# Designing a minibinder against F165

The target is the bacterial protein F165.

Target sequence: MTGRQDIVVSDDQIQVVVNRQNSQRPQQLYRNLQRLGIRNVHFIPLLEHDRNGMLTEDSLCSADWGRFLNSVFDIWVREDIQRISVRLFG

Starting binder sequence: NEEREILKENIERFMEAFEEIANSPKLPKKVRALAKKAKSAFKAMKKLLDENEEDEEVLEKAWRRMISALREFIKEASGPLFEALLQ

This is the structural model for those sequences.
Amino acid sequence: MTGRQDIVVSDDQIQVVVNRQNSQRPQQLYRNLQRLGIRNVHFIPLLEHDRNGMLTEDSLCSADWGRFLNSVFDIWVREDIQRISVRLFG
Amino acid sequence: NEEREILKENIERFMEAFEEIANSPKLPKKVRALAKKAKSAFKAMKKLLDENEEDEEVLEKAWRRMISALREFIKEASGPLFEALLQ
Repeated sequence: MTGRQDIVVSDDQIQVVVNRQNSQRPQQLYRNLQRLGIRNVHFIPLLEHDRNGMLTEDSLCSADWGRFLNSVFDIWVREDIQRISVRLFG
Repeated sequence: NEEREILKENIERFMEAFEEIANSPKLPKKVRALAKKAKSAFKAMKKLLDENEEDEEVLEKAWRRMISALREFIKEASGPLFEALLQ
């Protein structure tokens, strides 16, 4: 879109920018990543400011980020902790 | 095997992240404490894996502790950590 949702794939590694909209469907997002056959994923929360210094409508809030992470990690622990490397912090 | 190495890699990545968070004086005390707790749980599991522990009850207990600490961190600390990044 406005350059905020680039997915970079290198050697089965994906950086996923999590915004307000895709955070609402964490299971669907995660299942799509599984279908891509990735071995590494980095979830990055969208924190974007417009020209006035205000967070954009697509920017993530802390409650949605927490809910997204809870949902994704519940699936990951059950299914993929031995198959997919996940990076969140840093 | 490959699955065991990926598991160890995940554990190590999380230990490093929790260590960085726990030692970040700009972050709230609760966030740092939860990171220390989570690191300790991940470290305990890593030690058992490195030692090729075979006792299923010992492994399961460490596993449950690690997963519980991760879930608690995400539930209670991810929001405050996110808010600190906004400032």

All structures and binding effects here are computed estimates, untested by experiment.

## 1. Mutant F82Y

Problem: Does F82Y leave predicted binding better or worse than in the starting binder, our first working design?

Solution: Worse. On binder helix 3, Phe82 nestles among the target's Pro45, Leu47, Leu60, Cys61, Ser62 and Trp65. Tyrosine hydrogen-bonds to the Leu60 backbone but loses Pro45, suggesting that its hydroxyl disturbs a snug, largely nonpolar pocket.

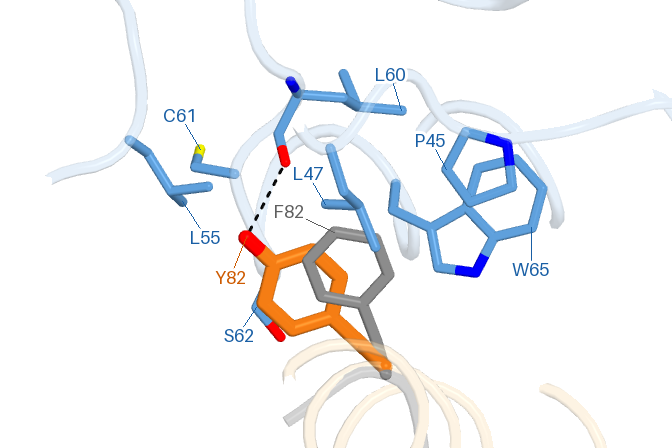
F82Y near target Pro45, Leu60 and Trp65, with the old side chain gray, the new one orange and target residues blue. Only one of the repeated predictions is pictured each time, with dashes for its possible hydrogen bonds; only those that persist from model to model count as bonds in the text.

## 2. Mutant I74H

Problem: Does I74H damage the modeled interface?

Solution: Yes, binding likely suffers badly. Ile74 on binder helix 3 rests against the target's Leu69, Asn70 and Phe73. With histidine, no reliable complex emerges. A flat, polar ring probably suits this greasy patch poorly.

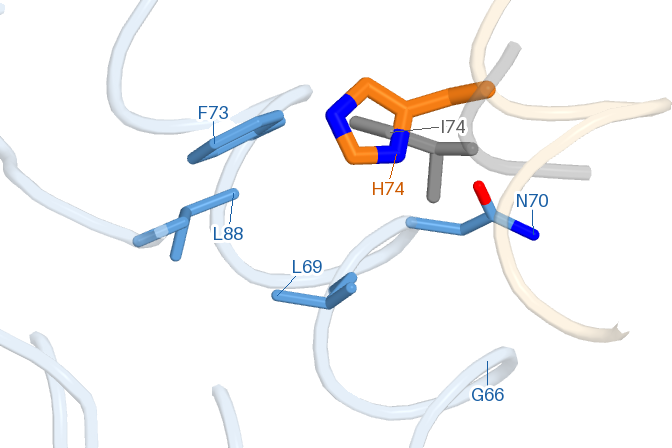
I74H near target Leu69, Asn70 and Phe73.

## 3. Mutant F18L/F73W

Problem: Is F18L/F73W expected to keep, gain or lose binding?

Solution: It is likely to lose a great deal. The binder's Phe18 (helix 1) grazes target Phe89, and its Phe73 (helix 3) leans on that same ring. Shrinking one while enlarging the other leaves the binder's placement uncertain, and neither swap can be blamed separately.

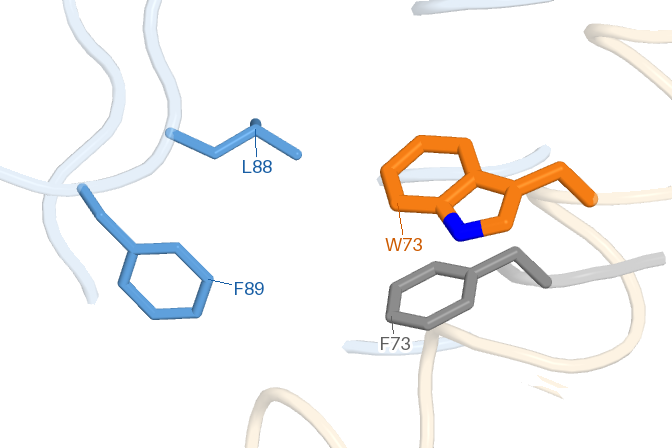
The F73W swap near target Leu88 and Phe89.

## 4. Mutant F82V/E83Y

Problem: Is predicted binding better or worse with F82V/E83Y?

Solution: Far worse, with no dependable binding arrangement. Valine is probably too small for the pocket that binder Phe82 fills. However, neighboring Glu83, which touches target Ser62, changes too, so either swap could contribute.

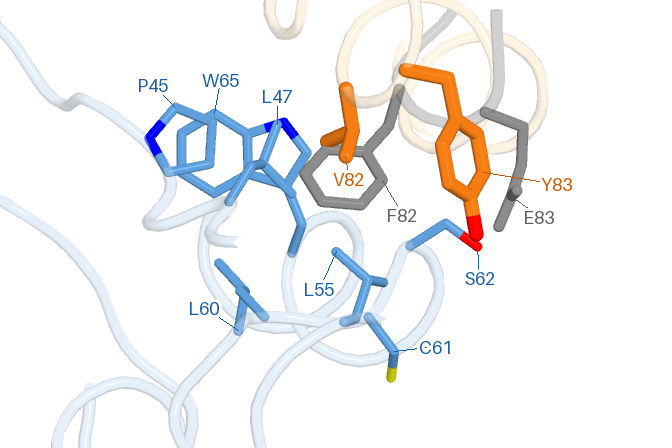
F82V/E83Y near target Leu47, Ser62 and Trp65.

## 5. Mutant F18M

Problem: Would F18M harm the interface?

Solution: Yes, predicted binding suffers severely, and the model cannot place the binder reliably. Binder Phe18 only brushes target Phe89, too little to explain this. Its ring may instead support the binder's own fold.

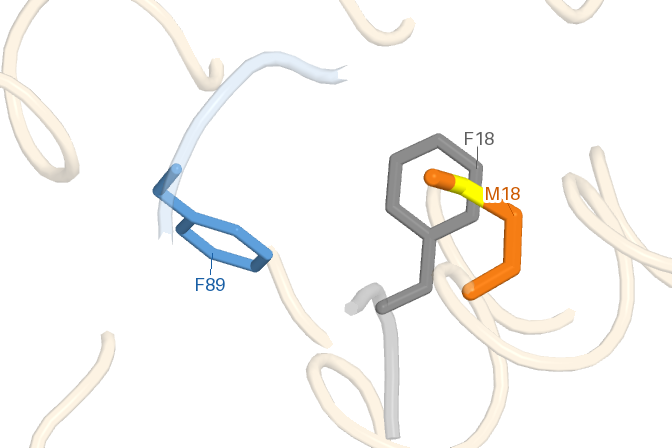
F18M near target Phe89.

## 6. Mutant E3L

Problem: Should we expect E3L to keep, gain or lose binding?

Solution: It is likely to lose binding. Early in binder helix 1, glutamate and leucine both lie against Gln82 in a target loop. The contacts give no explanation, though losing negative charge near target Arg83 may matter.

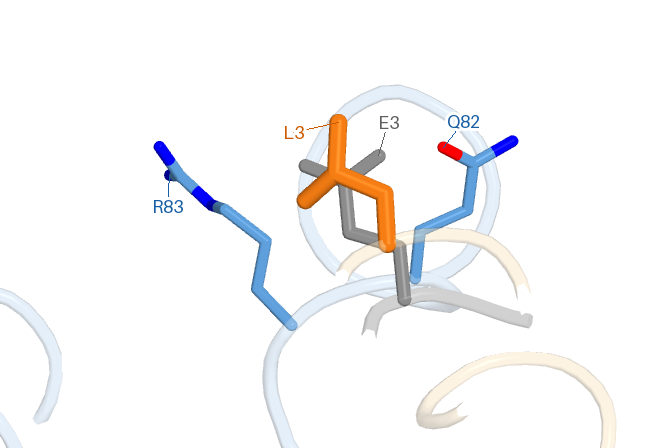
E3L near target Gln82 and Arg83.

## 7. Mutant F73Y

Problem: Does F73Y make predicted binding better or worse?

Solution: Much worse. Binder Phe73 meets target Phe89, whereas the tyrosine mutant yields no trustworthy complex. As tryptophan might in mutant 3, tyrosine may bring unwelcome bulk and polarity to a tight hydrophobic site.

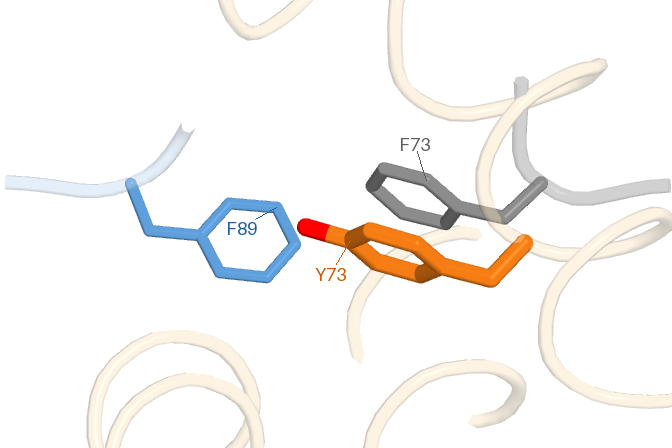
F73Y near target Phe89.

## 8. Mutant F82I

Problem: Does F82I damage the modeled interface?

Solution: Yes, binding likely suffers greatly, and the docking becomes uncertain. Isoleucine is hydrophobic, but shorter than binder Phe82 and branched near the backbone. Together with the tyrosine and valine mutants, this suggests that the pocket by target Pro45 and Trp65 prefers a plain aromatic ring.

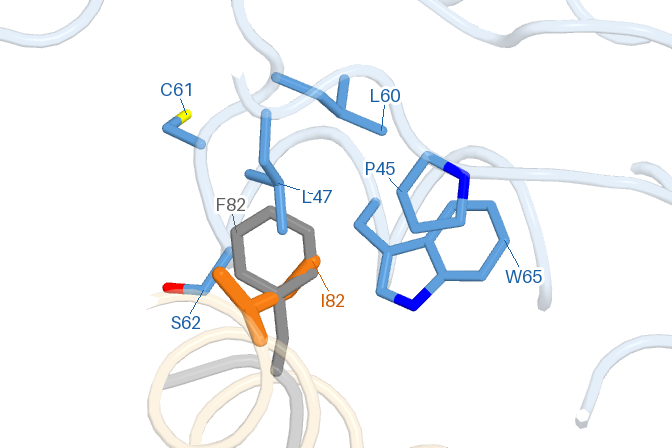
F82I near target Pro45, Leu47 and Trp65.

## 9. Mutant L7F

Problem: Is L7F expected to keep, gain or lose binding?

Solution: It is likely to lose binding. At this position on binder helix 1, both leucine and phenylalanine contact target Ile81 and Gln82. The larger ring finds no new partner and may fit the loop less comfortably.

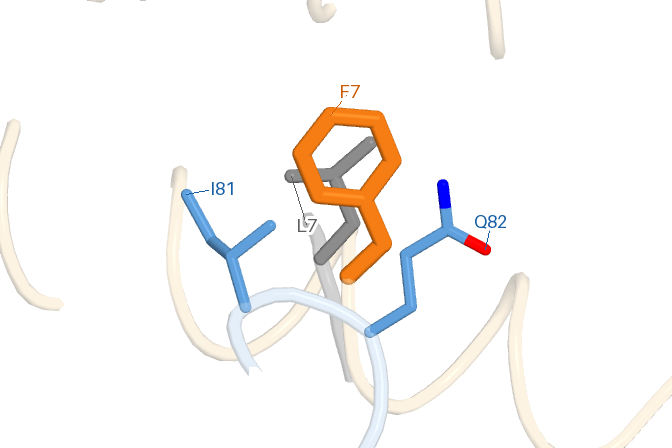
L7F near target Ile81 and Gln82.

## 10. Mutant I6V/K75R

Problem: Is predicted binding better or worse with I6V/K75R?

Solution: Better, so this becomes the working design. On binder helix 1, the smaller Val6 retains isoleucine's contacts with target Gln82 and Arg83. On helix 3, Arg75 stays positive and, like lysine, only skims target Asn70. These contacts do not explain the gain, and neither swap can take sole credit.

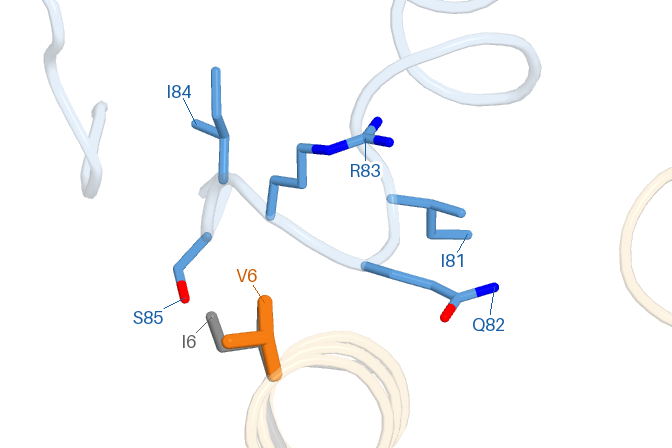
The I6V swap near target Gln82 and Arg83.

## 11. Mutant E3D

Problem: Would E3D harm the interface?

Solution: Yes, binding likely suffers, although binder Asp3 still touches target Gln82 and binder Val6 picks up target Ile84. Leucine drops the charge and aspartate shortens the side chain, so this position may need both glutamate's charge and its reach.

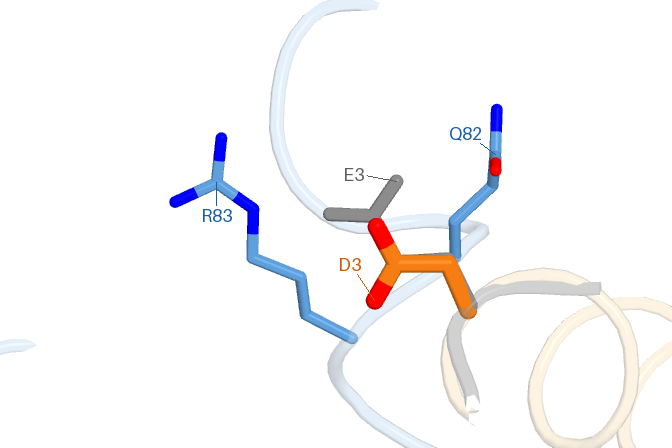
E3D near target Gln82 and Arg83.

## 12. Mutant I74M

Problem: Should we expect I74M to keep, gain or lose binding?

Solution: A large loss is likely. Binder Met74 keeps isoleucine's contact with target Leu69 but gives up Asn70 and Phe73. Since histidine also fares badly, the site seems to need a compact, branched shape as well as hydrophobicity.

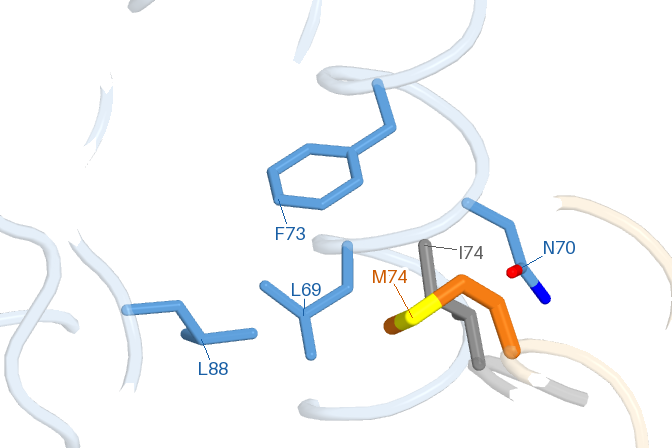
I74M near target Leu69, Asn70 and Phe73.

## 13. Mutant W63V

Problem: Does W63V make predicted binding better or worse?

Solution: Far worse, with no convincing complex. Trp63 on binder helix 3 covers target Ile81 with its broad rings. Valine probably cannot span that distance and leaves nonpolar surface exposed.

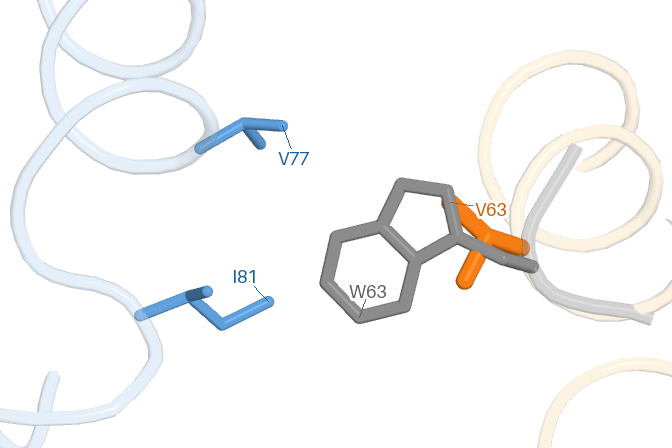
W63V, overlaid on the working design's pose, near target Val77 and Ile81.

## 14. Mutant A17L

Problem: Does A17L damage the modeled interface?

Solution: No, it likely benefits binding, and it joins the working design. On binder helix 1, Ala17 touches target Phe89, while Leu17 merely grazes target Leu88. Binder Ile21 and Phe73 also leave Phe89, and binder Leu85 takes it up. Binder Arg13 now lies against target Arg87, and the binder's Gly79 backbone hydrogen-bonds to target Ser62. The benefit may come from the added bulk reseating the interface.

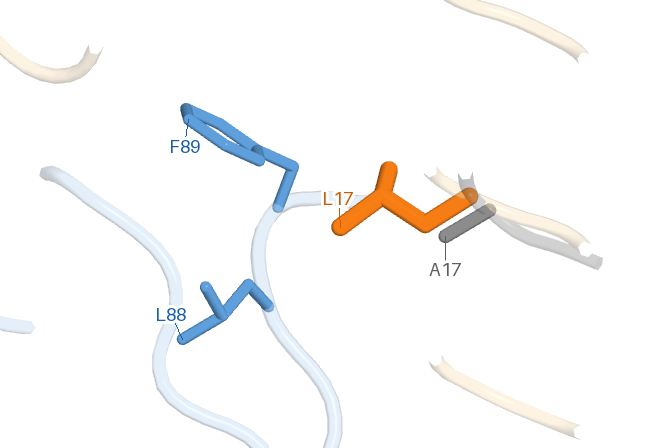
A17L near target Leu88 and Phe89.

## 15. Mutant M66I

Problem: Is M66I expected to keep, gain or lose binding?

Solution: It is likely to lose heavily, with the binder's position left in doubt. Met66 on binder helix 3 has only marginal contact with target Ile81, which cannot account for this. A stiffer, branched side chain may upset packing within the binder.

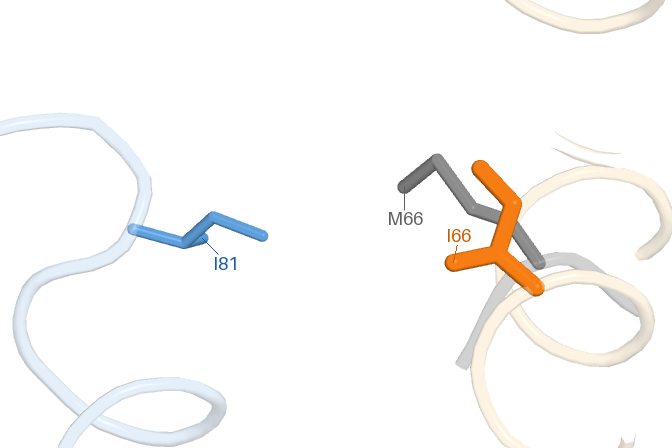
M66I, overlaid on the working design's pose, near target Ile81.

## 16. Mutant R71M

Problem: Is predicted binding better or worse with R71M?

Solution: Better, and the working design adopts it. On binder helix 3, Arg71 forms a salt bridge with target Asp74, whereas Met71 settles against target Phe73 and Val77. Covering these nonpolar residues plausibly outweighs the ion pair. Elsewhere, binder Glu83 replaces Gly79 as the hydrogen-bond partner of target Ser62, and binder Leu85 loses touch with target Leu47.

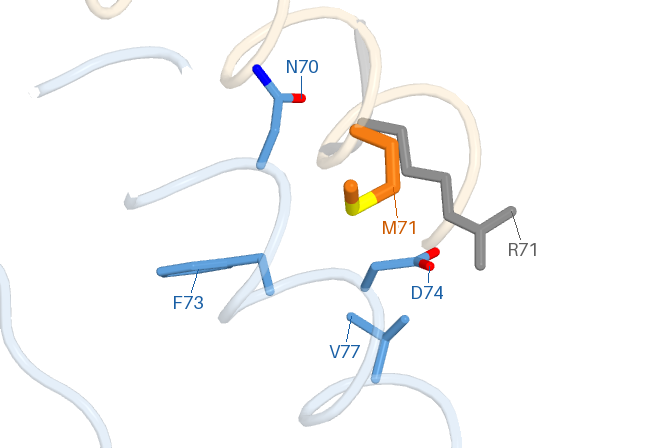
R71M near target Phe73, Asp74 and Val77.

## 17. Mutant G79A

Problem: Would G79A harm the interface?

Solution: No, it likely benefits binding and is kept. Gly79 on binder helix 3 scarcely reaches target Ser62, but alanine rests against it. The added methyl probably fills a small gap and may also steady the helix.

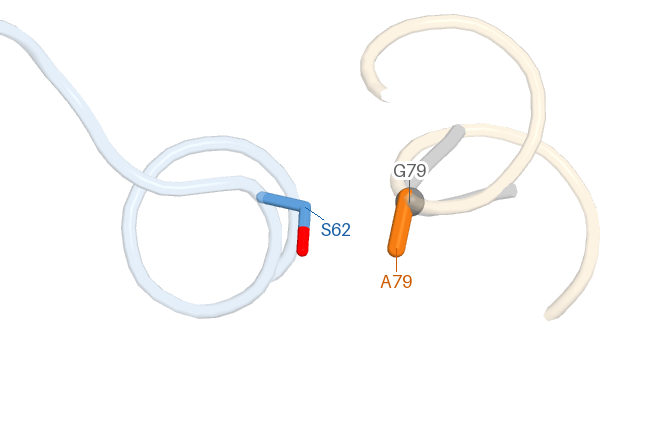
G79A near target Ser62.

## What this target wants

The best design carries I6V/A17L/R71M/K75R/G79A. It is predicted to bind far better than the starting binder, with a confidently modeled interface.

Final binder sequence: NEEREVLKENIERFMELFEEIANSPKLPKKVRALAKKAKSAFKAMKKLLDENEEDEEVLEKAWRRMISALMEFIREASAPLFEALLQ

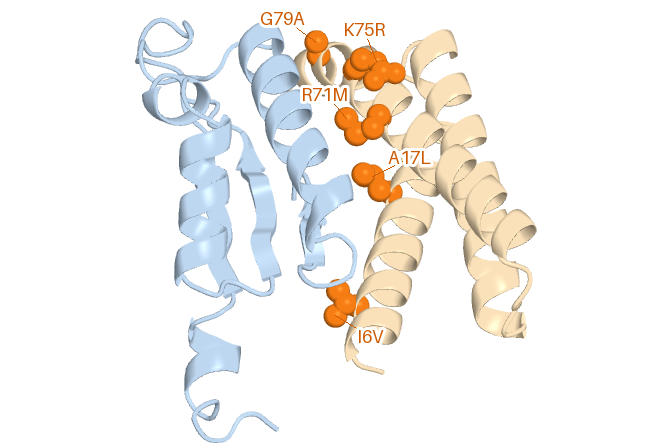
The final complex, with the target pale blue, the binder pale orange and side chains that differ from the start as orange spheres.

On binder helix 3, the predictions favor closely fitted hydrophobic side chains. Keep Phe82 in the pocket by target Pro45 and Trp65, Ile74 against target Leu69 and Phe73, and Trp63 over target Ile81. Prefer methionine at 71, beside target Phe73 and Val77, and alanine at 79, beside target Ser62. Binder Ile67, Leu70, Leu81, Leu85 and Leu86 extend this nonpolar face, though no mutant tests them.

On binder helix 1, the predictions favor leucine at 7 and 17 and glutamate at 3, which forms a salt bridge with target Arg83 in the final model. Also present but untested are binder Asn10, hydrogen-bonded to the backbone of target Ile81, Ile84 and Val86, and binder Phe14, against target Phe73, Trp76 and Val86.

The predictions discourage polar rings at binder positions 73, 74 and 82, and smaller, branched replacements at 63 and 82. They also warn against treating binder Phe18 and Met66 as free to change simply because they make so little contact with the target.